Target, an intracellular proteinase inhibitor BsuPI domain-containing protein from Bacteroidota (possibly one domain of it): MLLFSSYTVTAQRGYTEFETEDNMMVMYRWQRATFFKKDSDAVLNLRVTNQNETAVNWTYIVGFYEKGILVYQSEKNQLCFKPGQTRRGGLAGLRFSLEGMKQEDTEKEGFAWDFVTFDVEEVDSCN

Starting binder, a 113-residue nanobody: DVQLVESGGGLVQPGGSLRLSCAASESQKTTKFMAWYRQGPGEQRELVAVILKDDRIFYADSVKGRFTISRDNAKNMVYLLMSNLRPEDTAVYYCNRLFRDPWGQGTQVTVSS

Here is the predicted structure of the unmutated complex.
Amino acid sequence: MLLFSSYTVTAQRGYTEFETEDNMMVMYRWQRATFFKKDSDAVLNLRVTNQNETAVNWTYIVGFYEKGILVYQSEKNQLCFKPGQTRRGGLAGLRFSLEGMKQEDTEKEGFAWDFVTFDVEEVDSCN
Amino acid sequence: DVQLVESGGGLVQPGGSLRLSCAASESQKTTKFMAWYRQGPGEQRELVAVILKDDRIFYADSVKGRFTISRDNAKNMVYLLMSNLRPEDTAVYYCNRLFRDPWGQGTQVTVSS
Repeated sequence: MLLFSSYTVTAQRGYTEFETEDNMMVMYRWQRATFFKKDSDAVLNLRVTNQNETAVNWTYIVGFYEKGILVYQSEKNQLCFKPGQTRRGGLAGLRFSLEGMKQEDTEKEGFAWDFVTFDVEEVDSCN
Repeated sequence: DVQLVESGGGLVQPGGSLRLSCAASESQKTTKFMAWYRQGPGEQRELVAVILKDDRIFYADSVKGRFTISRDNAKNMVYLLMSNLRPEDTAVYYCNRLFRDPWGQGTQVTVSS
């Protein structure tokens, strides 16, 4: 009962702006892998928009850090965006988790995430 | 292009101090992770200090209490104030947006009597 009204607004508000780099706007949010299981792993969900006037290939690696030390690194990913296109979700390769890491771990003072690789290449079109 | 230029290194006696500077190029975004690394002769590059986007700061145990990282976003600069320097602090020092290519050339710090 208490979980919904006062903390749902703060903890479950939509995506937070991370940063825009090379006209790629990155929004993120943390969610539990299984909503009803408080001890399920934390998942980083990205929502990314290509603000370039051209199609781009975006190459990226996500890292999680504890006090500046890399503790998780994603696979190298590449995703093509049409001009103005927003992509999100696991099928797009925009969900990340470290087995055993919980929501509360993402809230610790020393925790952070960022991109290890962030490379934008203009292309003629997405196939 | 992202370019970071390190400066302020030099030769100093044990117990001395140096202030390193890291200038971002014109195309830089300064709000990201900023970190100092060092690499001694024949050694791997190691993390020295990090300042997060929200200004939280962490240090390697070997330099805690002796080194201070700081940032001036208006000048697009990151600094490393090193005090009470020891011979084992001898290294090439690099700043970086944490695991981002490319790396700068670094600045040499030599601590010797």

The site spanned target strands bearing acidic E19, E21 and D114 and hydrophobic residues such as Y65, V116 and F118, along with loops at K67–G68 and E109–G110. In the starting binder, K32, R97 and R100 formed salt bridges to target E21, with K32 also reaching E19. Binder F33 lay against the strands, while L47, V50, R56 and F58 met the loops.

All structures and outcomes here were model predictions, and none was checked by experiment. Numbering ran sequentially along each chain, without an antibody scheme.

## Step 1: L98G+R100L

With L98G+R100L in place, the binder was predicted to bind worse than the starting design. In CDR3, L98 had rested on target Y65, and R100 had paired with E21 while lying against V116 and F118. The variant could not be placed reliably, so its contacts were unknown.

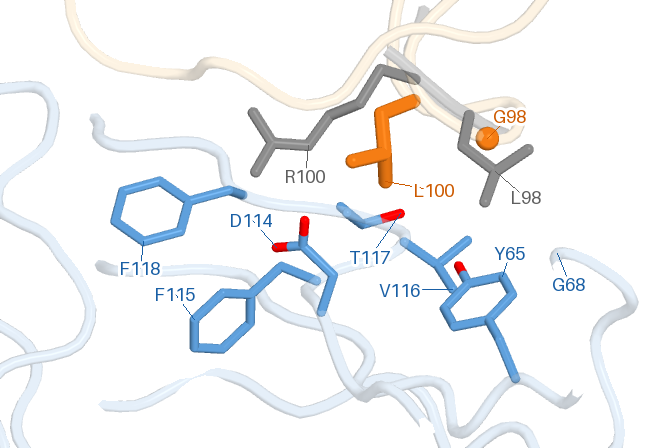
L98G+R100L overlaid on the earlier pose near target Y65, V116 and F118, with old side chains gray, new ones orange and target residues blue. Each close-up shows one of several predicted models, with close polar atoms joined by dashes; the description keeps to bonds found in a majority of the models.

## Step 2: K29I+V50P+K53S

With K29I+V50P+K53S, predicted affinity fell. Binder K29 had contacted target E21, V50 had met G68, and K53 had grazed F18. No dependable pose emerged. Removing two lysines near acidic residues may have hurt, as may putting proline into a binder strand.

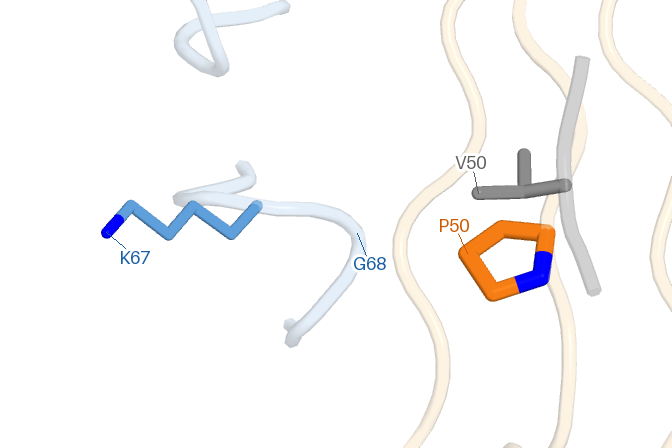
V50P beside target K67 and G68.

## Step 3: T31V+F58G+L98F

Our calculations indicated that T31V+F58G+L98F disfavored complex formation. Binder T31 had made no lasting contact, whereas F58 had covered target K67, E109 and G110, and L98 had met Y65. The new geometry was uncertain. Loss of the F58 ring was a plausible cause, though it was not isolated.

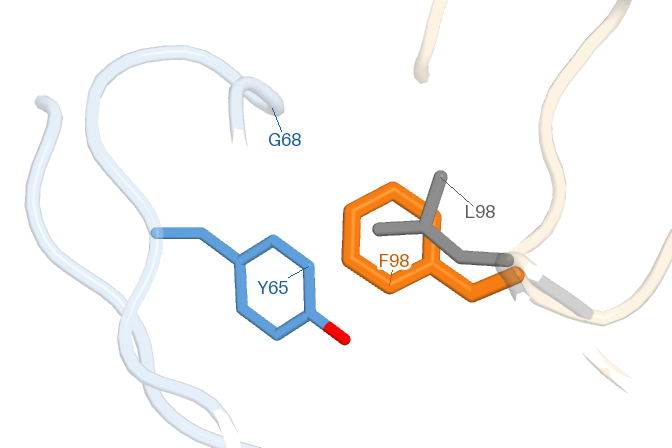
L98F overlaid on the earlier pose near target Y65 and G68.

## Step 4: R100L

For R100L, predicted binding stayed about level with the best design so far, still the starting one. Leucine gave up arginine's salt bridge to target E21 and only brushed Q73 and V116. The binder shifted, separating its F33 from target A112, R56's side-chain packing from E109, and R97 from E21. These losses did not explain the neutral result, but R100 appeared dispensable. The substitution was not kept.

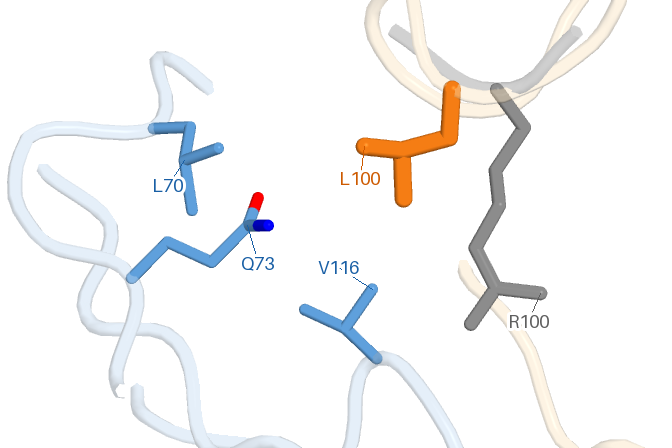
R100L near target L70, Q73 and V116, with the old binder overlaid on the new pose.

## Step 5: F58L

Modeled on its own, F58L appeared to impair binding. This CDR2 phenylalanine had lain across target K67, E109 and G110, and the leucine variant found no convincing pose. Since leucine is also hydrophobic, the result suggested that these loops suited a broad, flat ring.

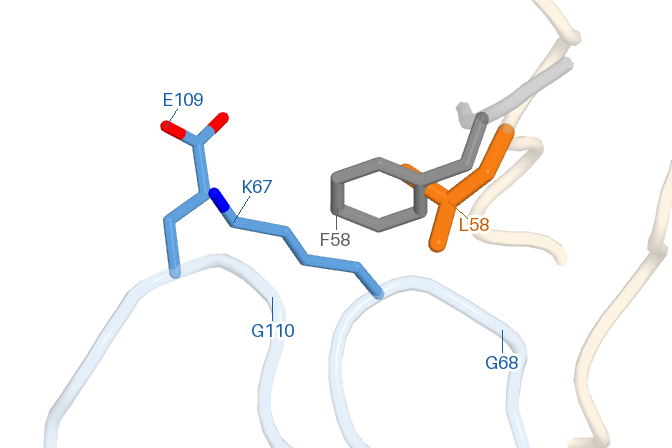
F58L beside target K67, G68, E109 and G110.

## Step 6: K32R+L98G+R100L

With K32R+L98G+R100L in place, the binder was predicted to bind better, and this became the best design so far. In CDR1, K32 had paired with target E19 and E21. R32 bridged E19 and D114 and lay against D114, F115 and F118, while binder G98 and L100 made only glancing contacts.

The pose shifted. Binder F33 gained a backbone hydrogen bond to target D114, and K53 also met D114. Packing was lost between binder F33, L47 and R56 and target A112, G68 and E109, respectively. Because L98G+R100L alone had fared worse in step 1, K32R made the difference in this background. Its broad guanidinium group probably suited a spot combining carboxylates with aromatic residues.

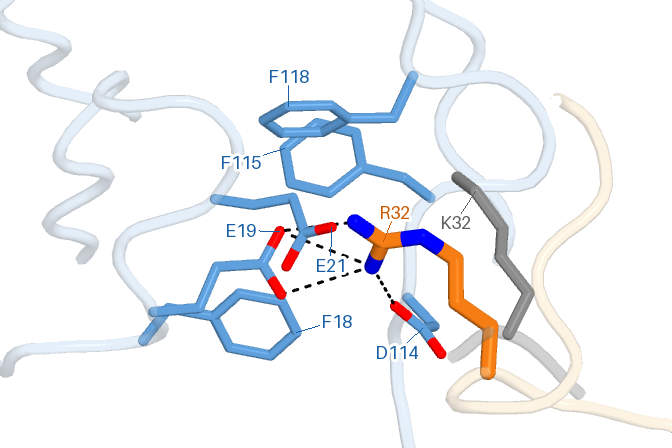
K32R among target E19, E21, D114, F115 and F118, with the old binder overlaid on the new pose.

## Step 7: R32Q+F58L

With R32Q+F58L, computed affinity fell sharply, and the binder's placement became unclear. Neutral glutamine could not reproduce R32's salt bridges to target E19 and D114. F58L, already unfavorable alone, removed the ring resting on target K67. Both substitutions probably contributed.

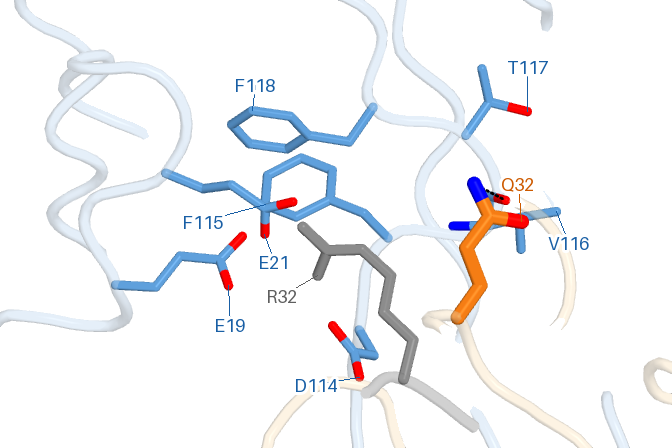
R32Q near target E19, E21, D114 and F118.

## Step 8: F33W+R56Q+R97E

Our calculations indicated that F33W+R56Q+R97E strongly disfavored the complex. Binder F33 had sat against target Y65 and G68, R56 had hydrogen-bonded to the E109 and F111 backbone, and R97 had skimmed Y65 and V116. With no reliable new pose, crowding by tryptophan, lost hydrogen bonds and repulsion from the acidic site all remained possible.

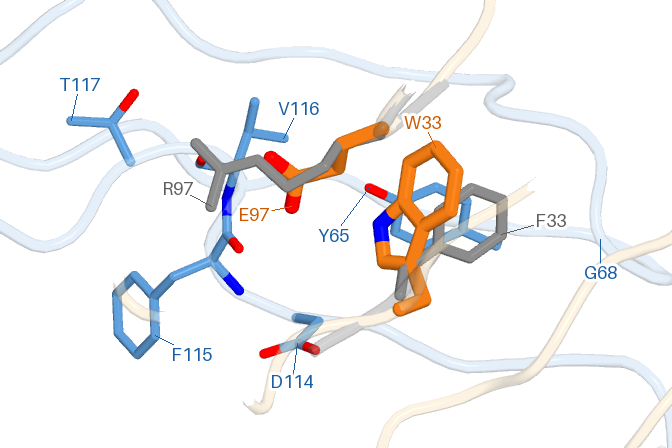
F33W+R97E overlaid on the earlier pose near target Y65, G68, D114 and V116.

## Step 9: D54A+R56Y+F58P

For D54A+R56Y+F58P, predicted binding deteriorated greatly, and the new contacts could not be assigned. Within CDR2, D54 had no stable partner, but R56 had bonded to the target backbone at E109 and F111, and F58 had met K67. Proline removed the ring and may also have distorted the binder's backbone.

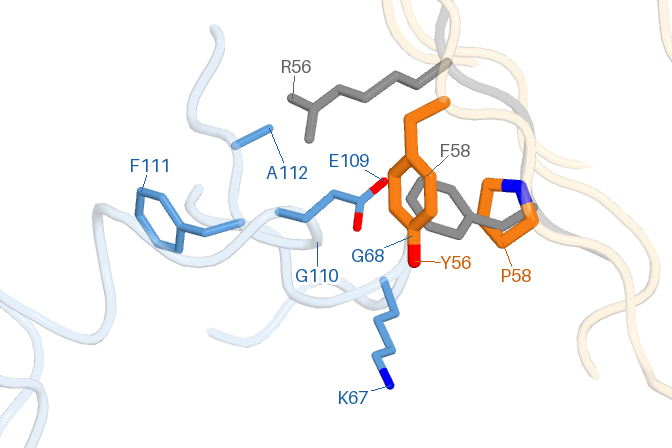
R56Y+F58P overlaid on the earlier pose near target K67, E109, G110 and F111.

## Step 10: L52A

When modeled, L52A appeared to enhance binding greatly, and it joined the best design so far. Both leucine and alanine at this CDR2 position only grazed target A112, so the changes lay elsewhere. Binder R32 added a salt bridge to target E21, and F33 settled against A112 and D114. Binder V50 left target G68, and R56 lost its hydrogen bond to E109. The smaller side chain plausibly let neighboring CDR1 seat more closely.

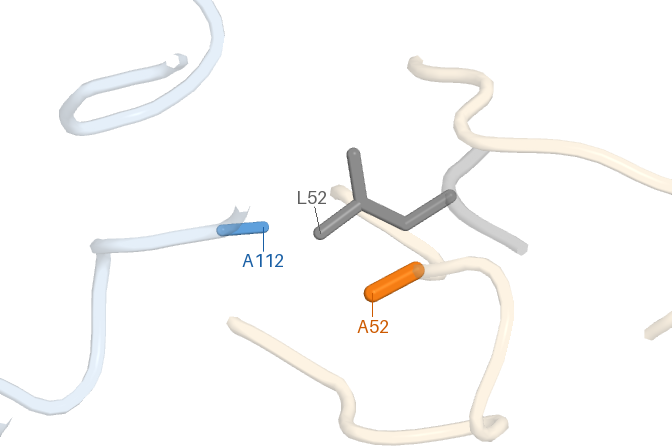
L52A beside target A112.

## Step 11: Q28N

With Q28N in place, the binder was expected to bind about the same. Q28 in CDR1 had no persistent contact, and N28 scarcely reached target E21, consistent with a peripheral position. A backbone hydrogen bond between binder G98 and target L70 disappeared without evident cost. Q28 was retained.

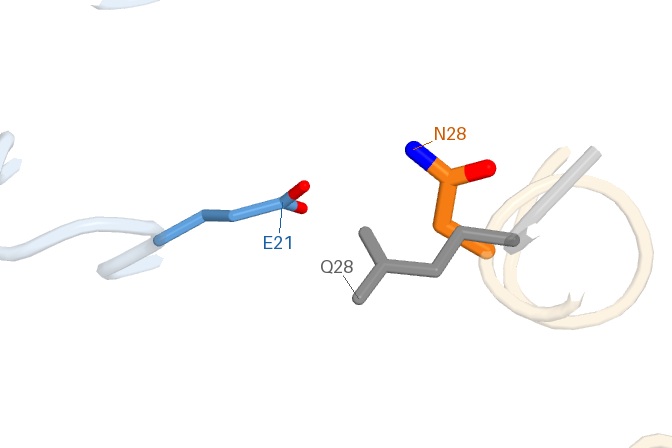
Q28N near target E21.

## Step 12: I57T+F58Y

With I57T+F58Y, predicted affinity rose, and both substitutions were carried forward. In CDR2, Y58 covered target K67, E109 and G110 just as F58 had. T57 lightly touched E109, where I57 had made no regular contact. Such similar contacts did not explain the gain.

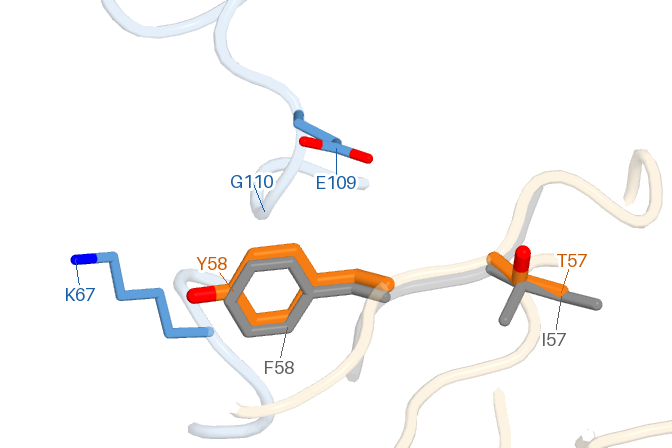
I57T+F58Y beside target K67, E109 and G110.

## Step 13: Y58F

Our calculations indicated that Y58F was roughly neutral toward complex formation. Either ring lay against target K67, E109 and G110, so the hydroxyl seemed unnecessary. This reversal pointed to I57T as the likelier source of the preceding gain, perhaps because a small polar residue suited the surroundings of target E109. The best design so far kept Y58.

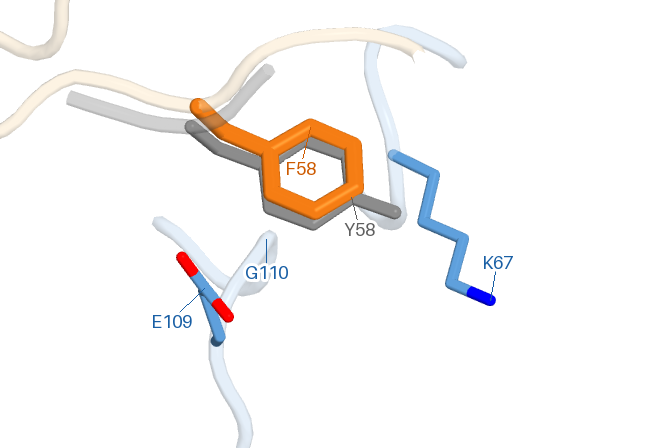
Y58F beside target K67, E109 and G110.

## Step 14: T30K+F33L

For T30K+F33L, modeled binding persisted essentially unchanged, and the pair was not adopted. Binder T30 had no steady partner, whereas K30 formed a salt bridge to target D22, contacted E21 and F118, and hydrogen-bonded to the F118 backbone. Binder L33 kept target Y65 and the backbone bond to D114, but lost the ring's packing against G68, A112 and D114.

Binder R32 also lost target E21, and framework Y37 and L47 stopped packing against G68 as V50 regained it. Gains at position 30 may have offset losses at 33, but neither substitution was tried alone.

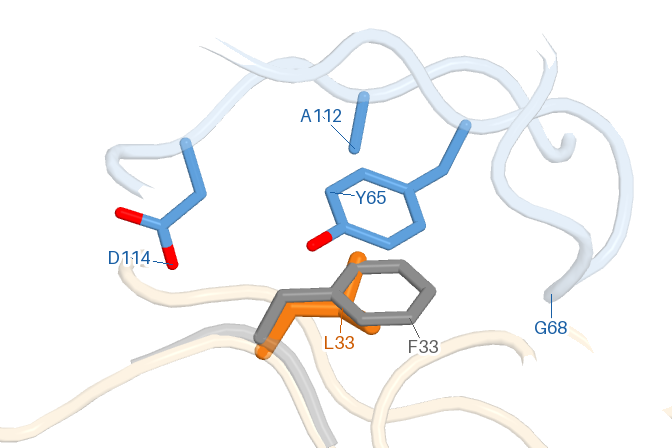
F33L among target Y65, G68, A112 and D114.

## Step 15: F33L+A52L+F99G

In the model, F33L+A52L+F99G appeared to impair binding severely. Binder L33 again lost packing against target G68, A112 and D114, L52 merely brushed G68 and A112, and G99 gave up F99's contact with I69. Binder R32 lost target E21, and Y37 let go of G68. New contacts from binder K29, V50 and R56 did not compensate. Undoing L52A probably contributed, although the three effects were not separated.

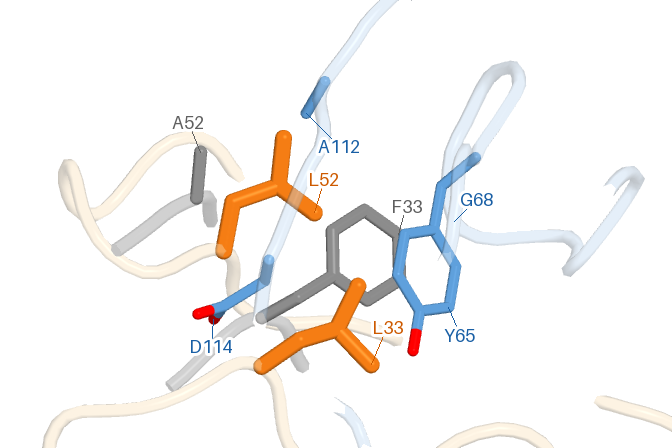
F33L+A52L near target Y65, G68, A112 and D114.

## Step 16: R32E

With R32E in place, the binder was predicted to bind far worse, and no trustworthy pose remained. R32 had engaged target E19, E21 and D114 while resting on F115 and F118. Glutamate would put a negative charge among those carboxylates, so repulsion likely replaced attraction.

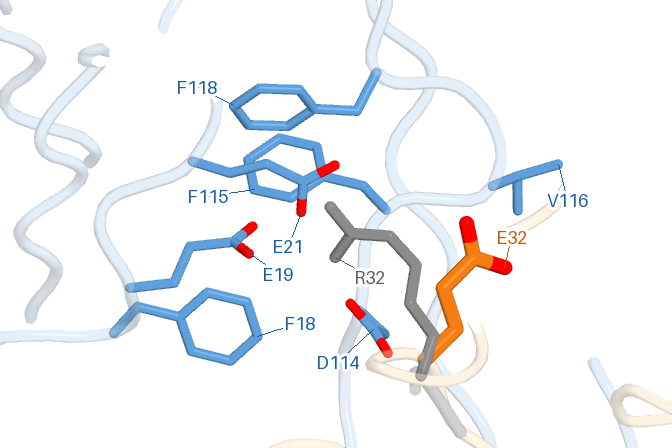
R32E overlaid on the earlier pose among target E19, E21, D114, F115 and F118.

## Step 17: Y58R+R97T+G98L

With Y58R+R97T+G98L, computed affinity fell steeply, leaving the new interface unresolved. Binder Y58 had covered target K67, E109 and G110, R97 had grazed Y65 and V116, and G98 had made a backbone hydrogen bond with L70. Losing the ring fitted earlier results at position 58, and leucine at 98 may have hindered the close backbone approach.

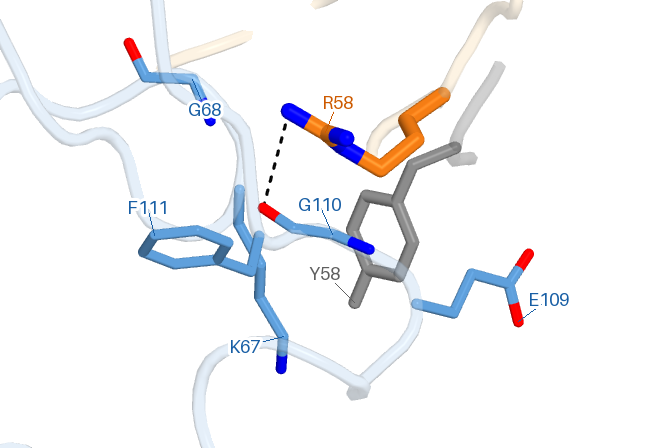
Y58R near target K67, E109, G110 and F111.

## What the predictions favored

The best design overall came from step 12. It carried K32R+L52A+I57T+F58Y+L98G+R100L and was predicted to bind far better than the start, with a confidently modeled interface.

Final binder: DVQLVESGGGLVQPGGSLRLSCAASESQKTTRFMAWYRQGPGEQRELVAVIAKDDRTYYADSVKGRFTISRDNAKNMVYLLMSNLRPEDTAVYYCNRGFLDPWGQGTQVTVSS

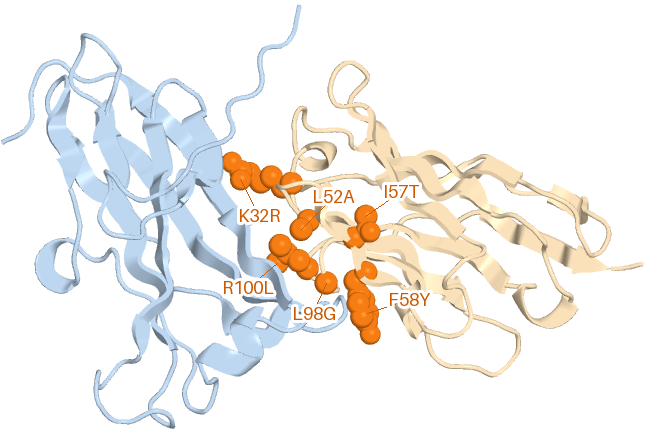
The final complex, with the target pale blue, the binder pale orange and side chains that differ from the start as orange spheres.

The predictions favored arginine at binder position 32, facing target E19, E21 and D114, with binder K53 also pairing with E19 and E21. They favored small alanine at 52, probably threonine at 57, and phenylalanine or tyrosine at 58 over target K67, E109 and G110. Binder F33 spanned target Y65, G68, A112 and D114, although leucine was tolerated there alongside T30K.

Supporting contacts, less directly tested, came from binder Y37 and L47 on the target's K67–G68 loop and R56 on the F111 backbone. In CDR3, G98 bonded to the target L70 backbone, while hydrophobic F99 and L100 covered I69, L70 and V116.

The predictions argued most clearly against negative charge at binder position 32, leucine's bulk at 52, and loss of the aromatic ring at 58.